Client: The target is a TP901-1 family phage major tail protein from an Alphaproteobacteria bacterium: MTVQTGSALLLKMRKDSRFPYETVAGLRTQSLTFNANPIDTSSADSASRWRTFLAESGMRDMNLQGQGLFSNAASDLMFRELFFSGGHLNMEIILPSYGKILGQFAIAELQYLGDYDGEMSWRIELQSSGALSFGTL

The starting minibinder is: SNVEDSVEVEIDENGDIIKRYEDAGYIRIGRDGKRLVVLHAKGPPIVILWALIRFLELQIEAAEEAGNEEAAERLRDFLEEARERLRRLEAQ

Modelled complex:
Amino acid sequence: MTVQTGSALLLKMRKDSRFPYETVAGLRTQSLTFNANPIDTSSADSASRWRTFLAESGMRDMNLQGQGLFSNAASDLMFRELFFSGGHLNMEIILPSYGKILGQFAIAELQYLGDYDGEMSWRIELQSSGALSFGTL
Amino acid sequence: SNVEDSVEVEIDENGDIIKRYEDAGYIRIGRDGKRLVVLHAKGPPIVILWALIRFLELQIEAAEEAGNEEAAERLRDFLEEARERLRRLEAQ
């Protein structure tokens, strides 16, 4: 029985354009959060004390969280290499039936979890840095 | 993220460490009754590498005790890499 993950996202990454994209191996779950971060224009004079925000003013970004199994694949190595170097990942995020997202991401957090049977899993948090490109498939 | 309590200490031997250092990082290794090891990679690189090496040593031991040789081999490869990274940092 094949379990269809709801998102079925395909995550690919590379250090820069000199390298081919590598698929993130072992990915089990992921979440994408898109942030608009609108500018708050509230003041003490705001009518009825509701907050107000300036339309079309916010700085956009995206946060990606992923979890998966460690298999010492190329993607596992890329995570720790970039975490220790402090660099960026170039990501290609494929959303089946919707499109793809391209952009640079910083590794904000890397976590390892070890089970009693010796297997290991990872959790990673990526934060977009700069503009994202949205395309069709 | 915000600063957590300056120190949360458990002790160990065969399990149960959580040590947190303000904005430097933390190590979580083991807990009673079951070996659950968590490495939160945060803080100065040399501190993280010390914690990572200890984490991998414990996880290799768990893999060996479970007879999971494939996991043990993958972890040993990672452990050797982590030790090499530490040697390079100490040489700076």

Where do they meet?

Consultant: A binder strand pairs with the target strand around Tyr112. Two binder helices cover the target's Phe83, Phe84, Tyr112 and Met120 and reach its Asp115–Glu119 turn. All structures here are computed, so every effect on binding is a prediction.

Client: What does I48R do to the binder?

Consultant: It is predicted to be beneficial. Ile48, in the first helix, lies against the target's Phe83 and Phe84; arginine keeps Phe83, an aromatic face that may suit its long, cationic side chain. The strand pairing also shifts: binder Val37 moves from target Gly114 to Tyr112, and binder Arg35 takes over Gly114. This becomes the parent.

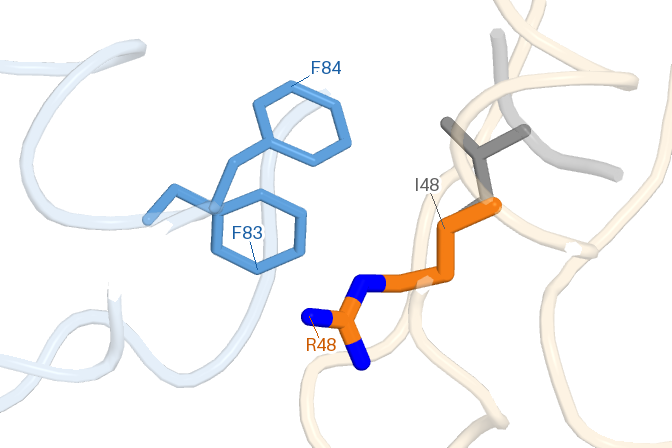
I48R beside target Phe83 and Phe84, with the old side chain gray, the new one orange and the target blue. In every panel, a dashed line is a polar contact in that particular model; the description keeps to bonds found in a majority of the models.

Client: What about G33W+A41W+R48I?

Consultant: The predicted effect is strongly negative, with no reliable placement of the binder. Besides undoing Arg48, this puts bulky rings at Gly33, near target Tyr116, and at Ala41, whose backbone bonds to target Ala108. Crowding is plausible, but the causes cannot be separated.

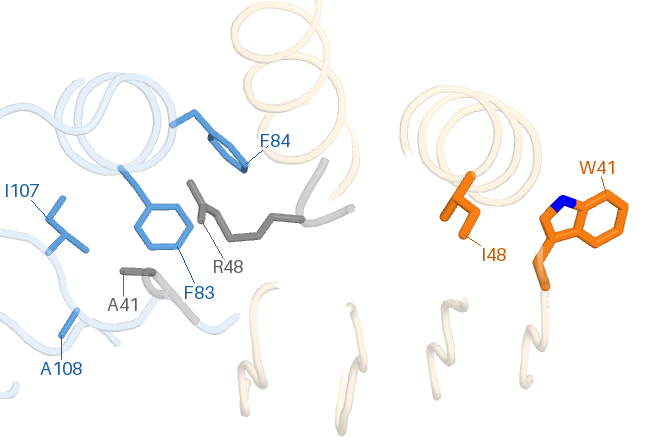
A41W+R48I overlaid on the parent's pose, near target Phe83, Phe84 and Ala108.

Client: And F78E alone?

Consultant: It is predicted to impair binding severely, leaving the pose uncertain. Phe78, in the second helix, nestles among the target's Phe70, Arg80, Tyr112 and Met120. Glutamate probably puts a charge where a nonpolar ring is needed, despite the nearby arginine.

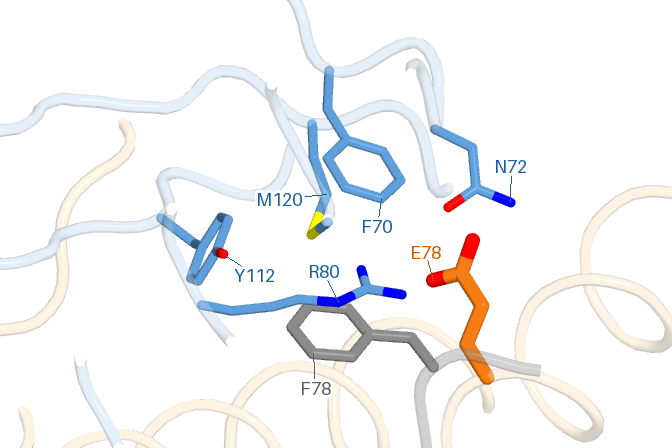
F78E overlaid on the parent's pose, among target Phe70, Arg80, Tyr112 and Met120.

Client: How does N68Y+A71R+E81A fare?

Consultant: It is expected to be a much weaker binder, without a dependable pose. In the parent, Asn68 hydrogen-bonds to the target's Asp117 backbone and Glu119, Ala71 skims that turn, and Glu81 forms a salt bridge with target Arg80. Losing those polar links, or crowding the turn, could be responsible.

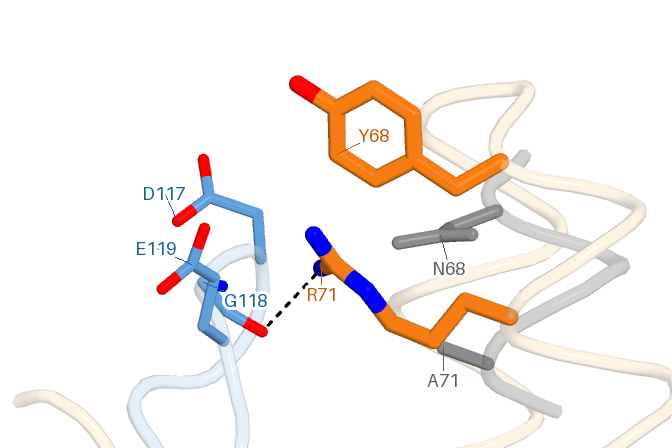
N68Y+A71R by target Asp117, Gly118 and Glu119.

Client: Suppose the round is G33F+K34Q+V38L.

Consultant: The modelled interface deteriorates. Along the binder strand, Phe33 only grazes target Tyr116, Gln34 loosens lysine's contact with Asp115, and Leu38 largely loses valine's hold on Glu109 and Gln111. Backbone bonds to target Leu110 and Ala108 also go, suggesting a frayed pairing.

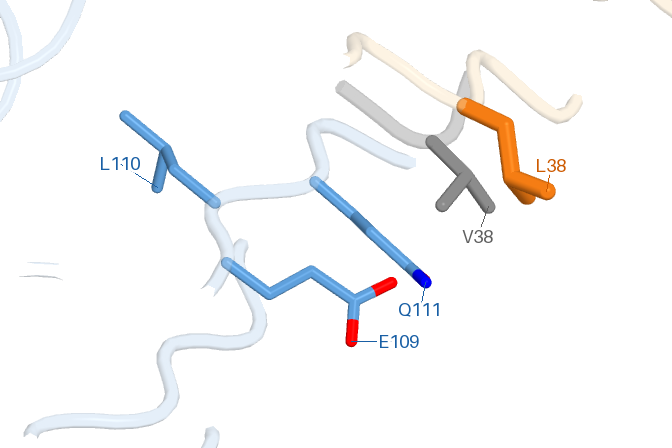
V38L opposite target Glu109, Leu110 and Gln111.

Client: What happens with R35Y?

Consultant: It is predicted to be deleterious. Tyrosine rests on the target's Leu113 and Gly114, but arginine's backbone hydrogen bond to Gly114 disappears. The added surface contact apparently fails to compensate.

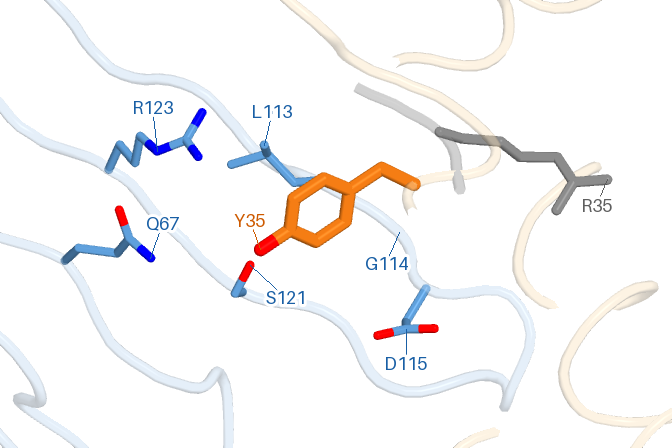
R35Y near target Leu113, Gly114 and Asp115, with the parent overlaid on the new pose.

Client: And D32E+A63N+A71L?

Consultant: The predicted effect is sharply negative, and the docking becomes unreliable. Binder Asp32 brushes target Tyr116, while both helical alanines sit at the edge of the turn around Gly118. Larger side chains may not fit there, though none is tested alone.

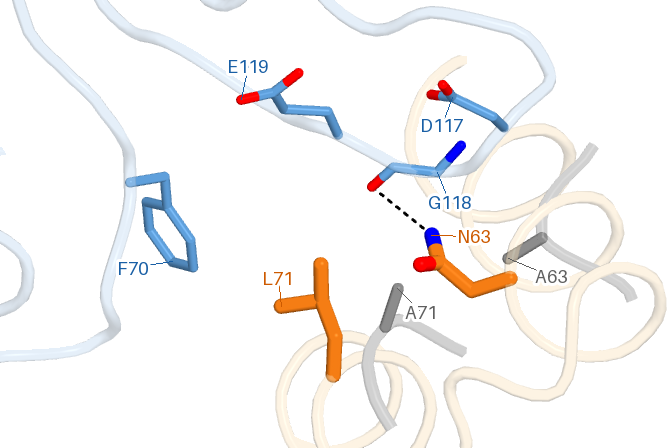
A63N+A71L around target Asp117, Gly118 and Glu119.

Client: What comes of G33V+L52G+F78W?

Consultant: The modelled interface deteriorates greatly. Val33 finds no lasting contact. Trp78 keeps phenylalanine's partners and adds target Phe84, but Gly52 gives up leucine's contacts with Phe84 and Tyr112, and backbone bonds to Tyr112 and Gly114 vanish. Glycine could leave a cavity and weaken the first helix, so tryptophan's own effect is unknown.

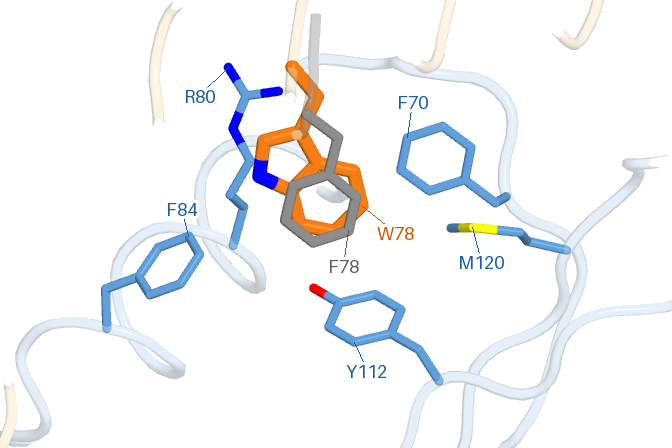
F78W among target Phe70, Arg80, Phe84, Tyr112 and Met120.

Client: How about G33Q+A41R+Q59P?

Consultant: This is predicted to be highly deleterious, and no trustworthy pose emerges. The parent's Gln59 hydrogen-bonds to the backbone of target Asp115 and Glu119. Proline cannot do that and tends to break helices, making it a suspect, although the changes near target Tyr116 and Ala108 may contribute.

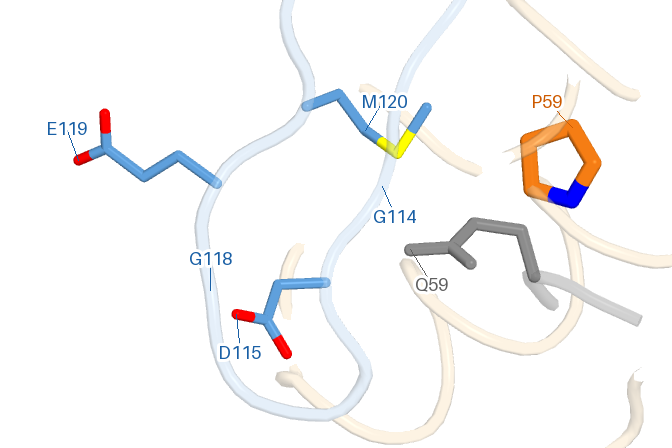
Q59P beside target Gly114, Asp115, Gly118, Glu119 and Met120.

Client: What does A62H do?

Consultant: It is predicted to impair binding. Alanine, in the first helix, scarcely meets the target's turn, whereas histidine leans on Tyr116. However, binder Val37 loses its backbone bond to target Tyr112, so the larger residue may nudge the strand out of position.

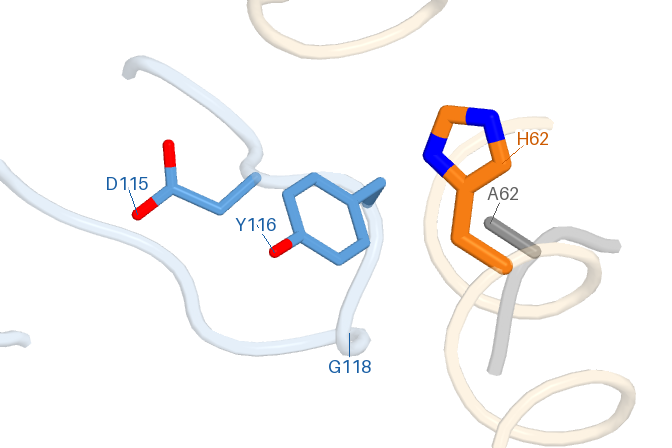
A62H near target Asp115, Tyr116 and Gly118.

Client: And D32R+V38A+L49M?

Consultant: Expect a weaker binder. Arg32 has no stable partner, Ala38 seems too short to replace valine against target Glu109 and Gln111, and Met49 meets Phe84 as leucine does. Backbone bonds to target Tyr112 and Gly114 are lost.

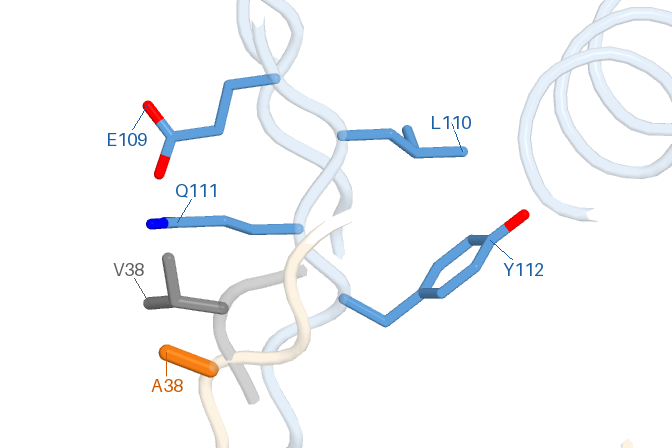
V38A opposite target Glu109, Leu110, Gln111 and Tyr112.

Client: What about L49M by itself?

Consultant: The predicted effect is strongly negative. Methionine still touches target Phe84, yet the same backbone bonds go, as does binder Leu36's contact with Leu113. Leucine's branched shape may seat the first helix better. The contacts do not explain why this fares worse than the combination.

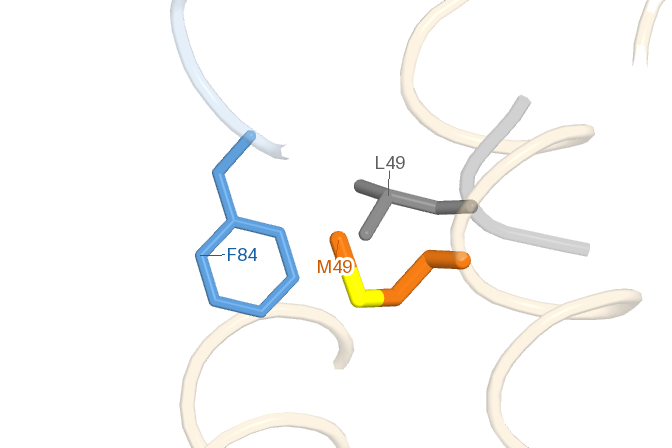
L49M against target Phe84.

Client: How does L52W compare?

Consultant: It is predicted to be neutral, so the parent keeps leucine. Tryptophan retains the target's Phe84 and Tyr112 and reaches Arg80, while binder Phe78 loses Tyr112. The gain and loss may cancel.

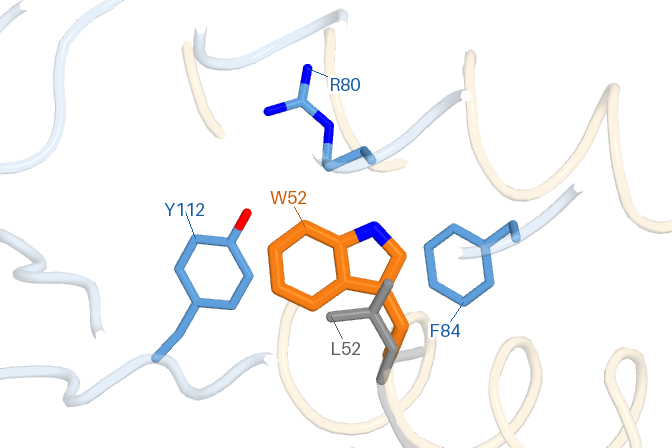
L52W with target Arg80, Phe84 and Tyr112.

Client: What about H40R+A41R+P45K?

Consultant: This is predicted to improve binding. At the strand's end, Arg40 turns histidine's hydrogen bond with target Glu109 into a salt bridge. Arg41 trades alanine's Ala108 contacts for Phe83 and a hydrogen bond to the Gly86 backbone. Lys45 only brushes Phe84 and Ser85, where proline has no steady contact. The arginines look useful, but the credit belongs to the set, which becomes the parent.

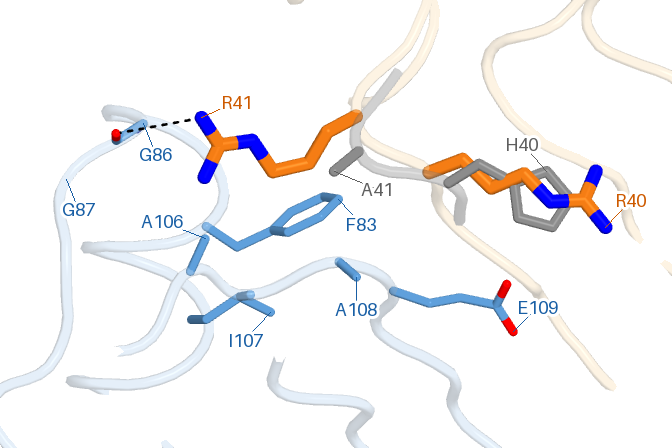
H40R+A41R near target Phe83, Gly86, Ala108 and Glu109.

Client: And V37I on that parent?

Consultant: It is predicted to be strongly deleterious. Isoleucine keeps valine's backbone bond and contact with target Tyr112, but binder Leu39 loses its side-chain contact with Leu110, and binder Gln59 loses Gly118. An extra methylene may disturb a tight fit, though these changes hardly explain so large an effect.

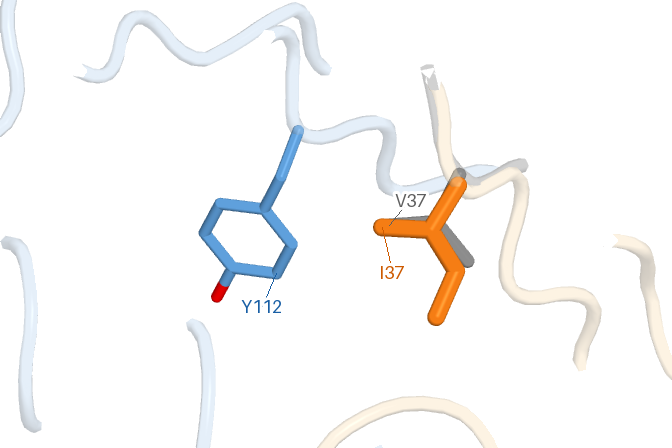
V37I against target Tyr112.

Client: What does S6Y+R35K+F78M give?

Consultant: An expected much weaker binder, whose position is unresolved. Ser6 has no regular target contact, and lysine could in principle keep Arg35's backbone bond to target Gly114. Losing Phe78's ring beside target Phe70 and Tyr112 is a plausible cause, though not isolated here.

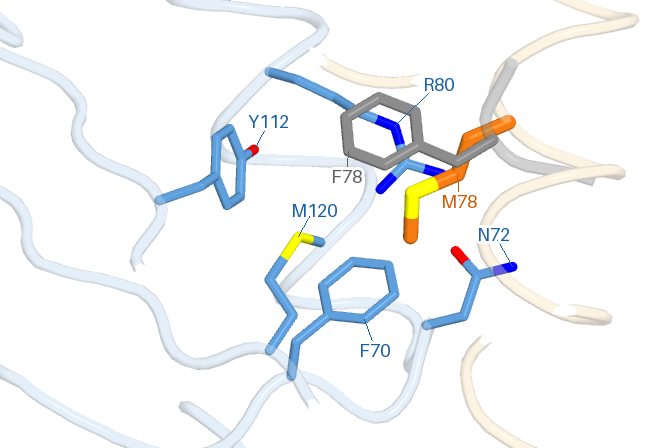
F78M overlaid on the parent's pose, among target Phe70, Arg80, Tyr112 and Met120.

Client: And V37L+R41A+Q59E?

Consultant: The predicted effect is severely negative, with no convincing pose. This enlarges Val37 beside target Tyr112 and removes the arginine that reaches Phe83 and Gly86. It also replaces Gln59's hydrogen-bond donor with a negative charge near target Asp115 and Glu119. Any of these could matter.

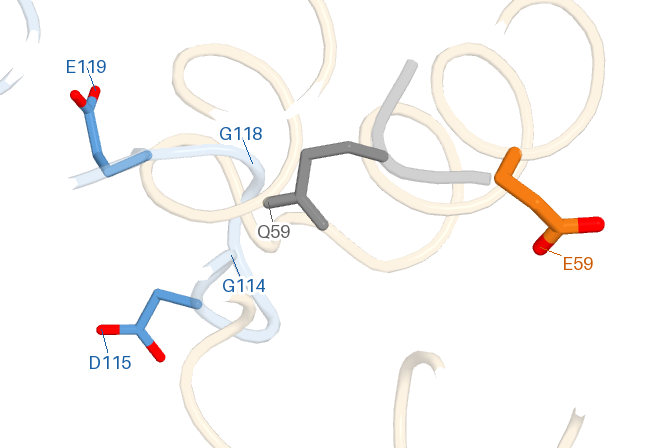
Q59E overlaid on the parent's pose, by target Gly114, Asp115, Gly118 and Glu119.

Client: Which design comes out best?

Consultant: The one carrying H40R+A41R+P45K+I48R, with a confidently modelled interface and far better predicted binding than the start: SNVEDSVEVEIDENGDIIKRYEDAGYIRIGRDGKRLVVLRRKGPKIVRLWALIRFLELQIEAAEEAGNEEAAERLRDFLEEARERLRRLEAQ

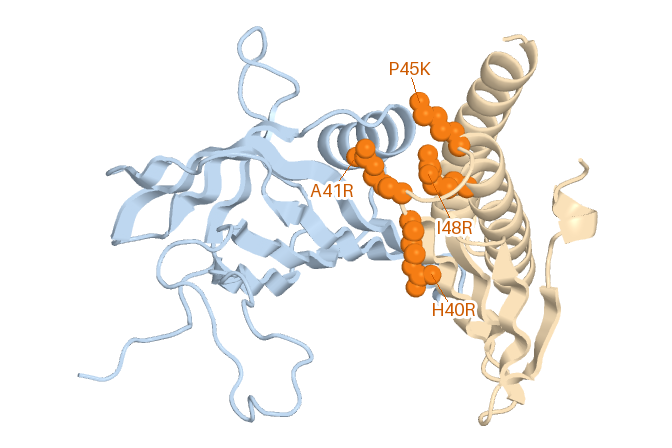
The final complex, with the target pale blue, the binder pale orange and the changed side chains as orange spheres.

Client: So what does this target want?

Consultant: The predictions favor backbone pairing of binder Arg35, Val37 and Leu39 with target Gly114, Tyr112 and Leu110, keeping compact valines at 37 and 38. Over the target's aromatic patch and Met120, they favor Phe78, Leu49 and a large hydrophobic residue at 52.

Around the edge, they favor Arg48 by target Phe83 and, as a set with Lys45, Arg40 and Arg41 toward target Glu109 and Gly86. Binder Gln59 and Asn68 hydrogen-bond to the target's turn, and Glu81 pairs with its Arg80; these seem worth keeping, though they are only changed in combinations.

The predictions disfavor an acid at binder position 78, extra bulk facing the turn, and substitutions that add a local contact at the expense of strand pairing.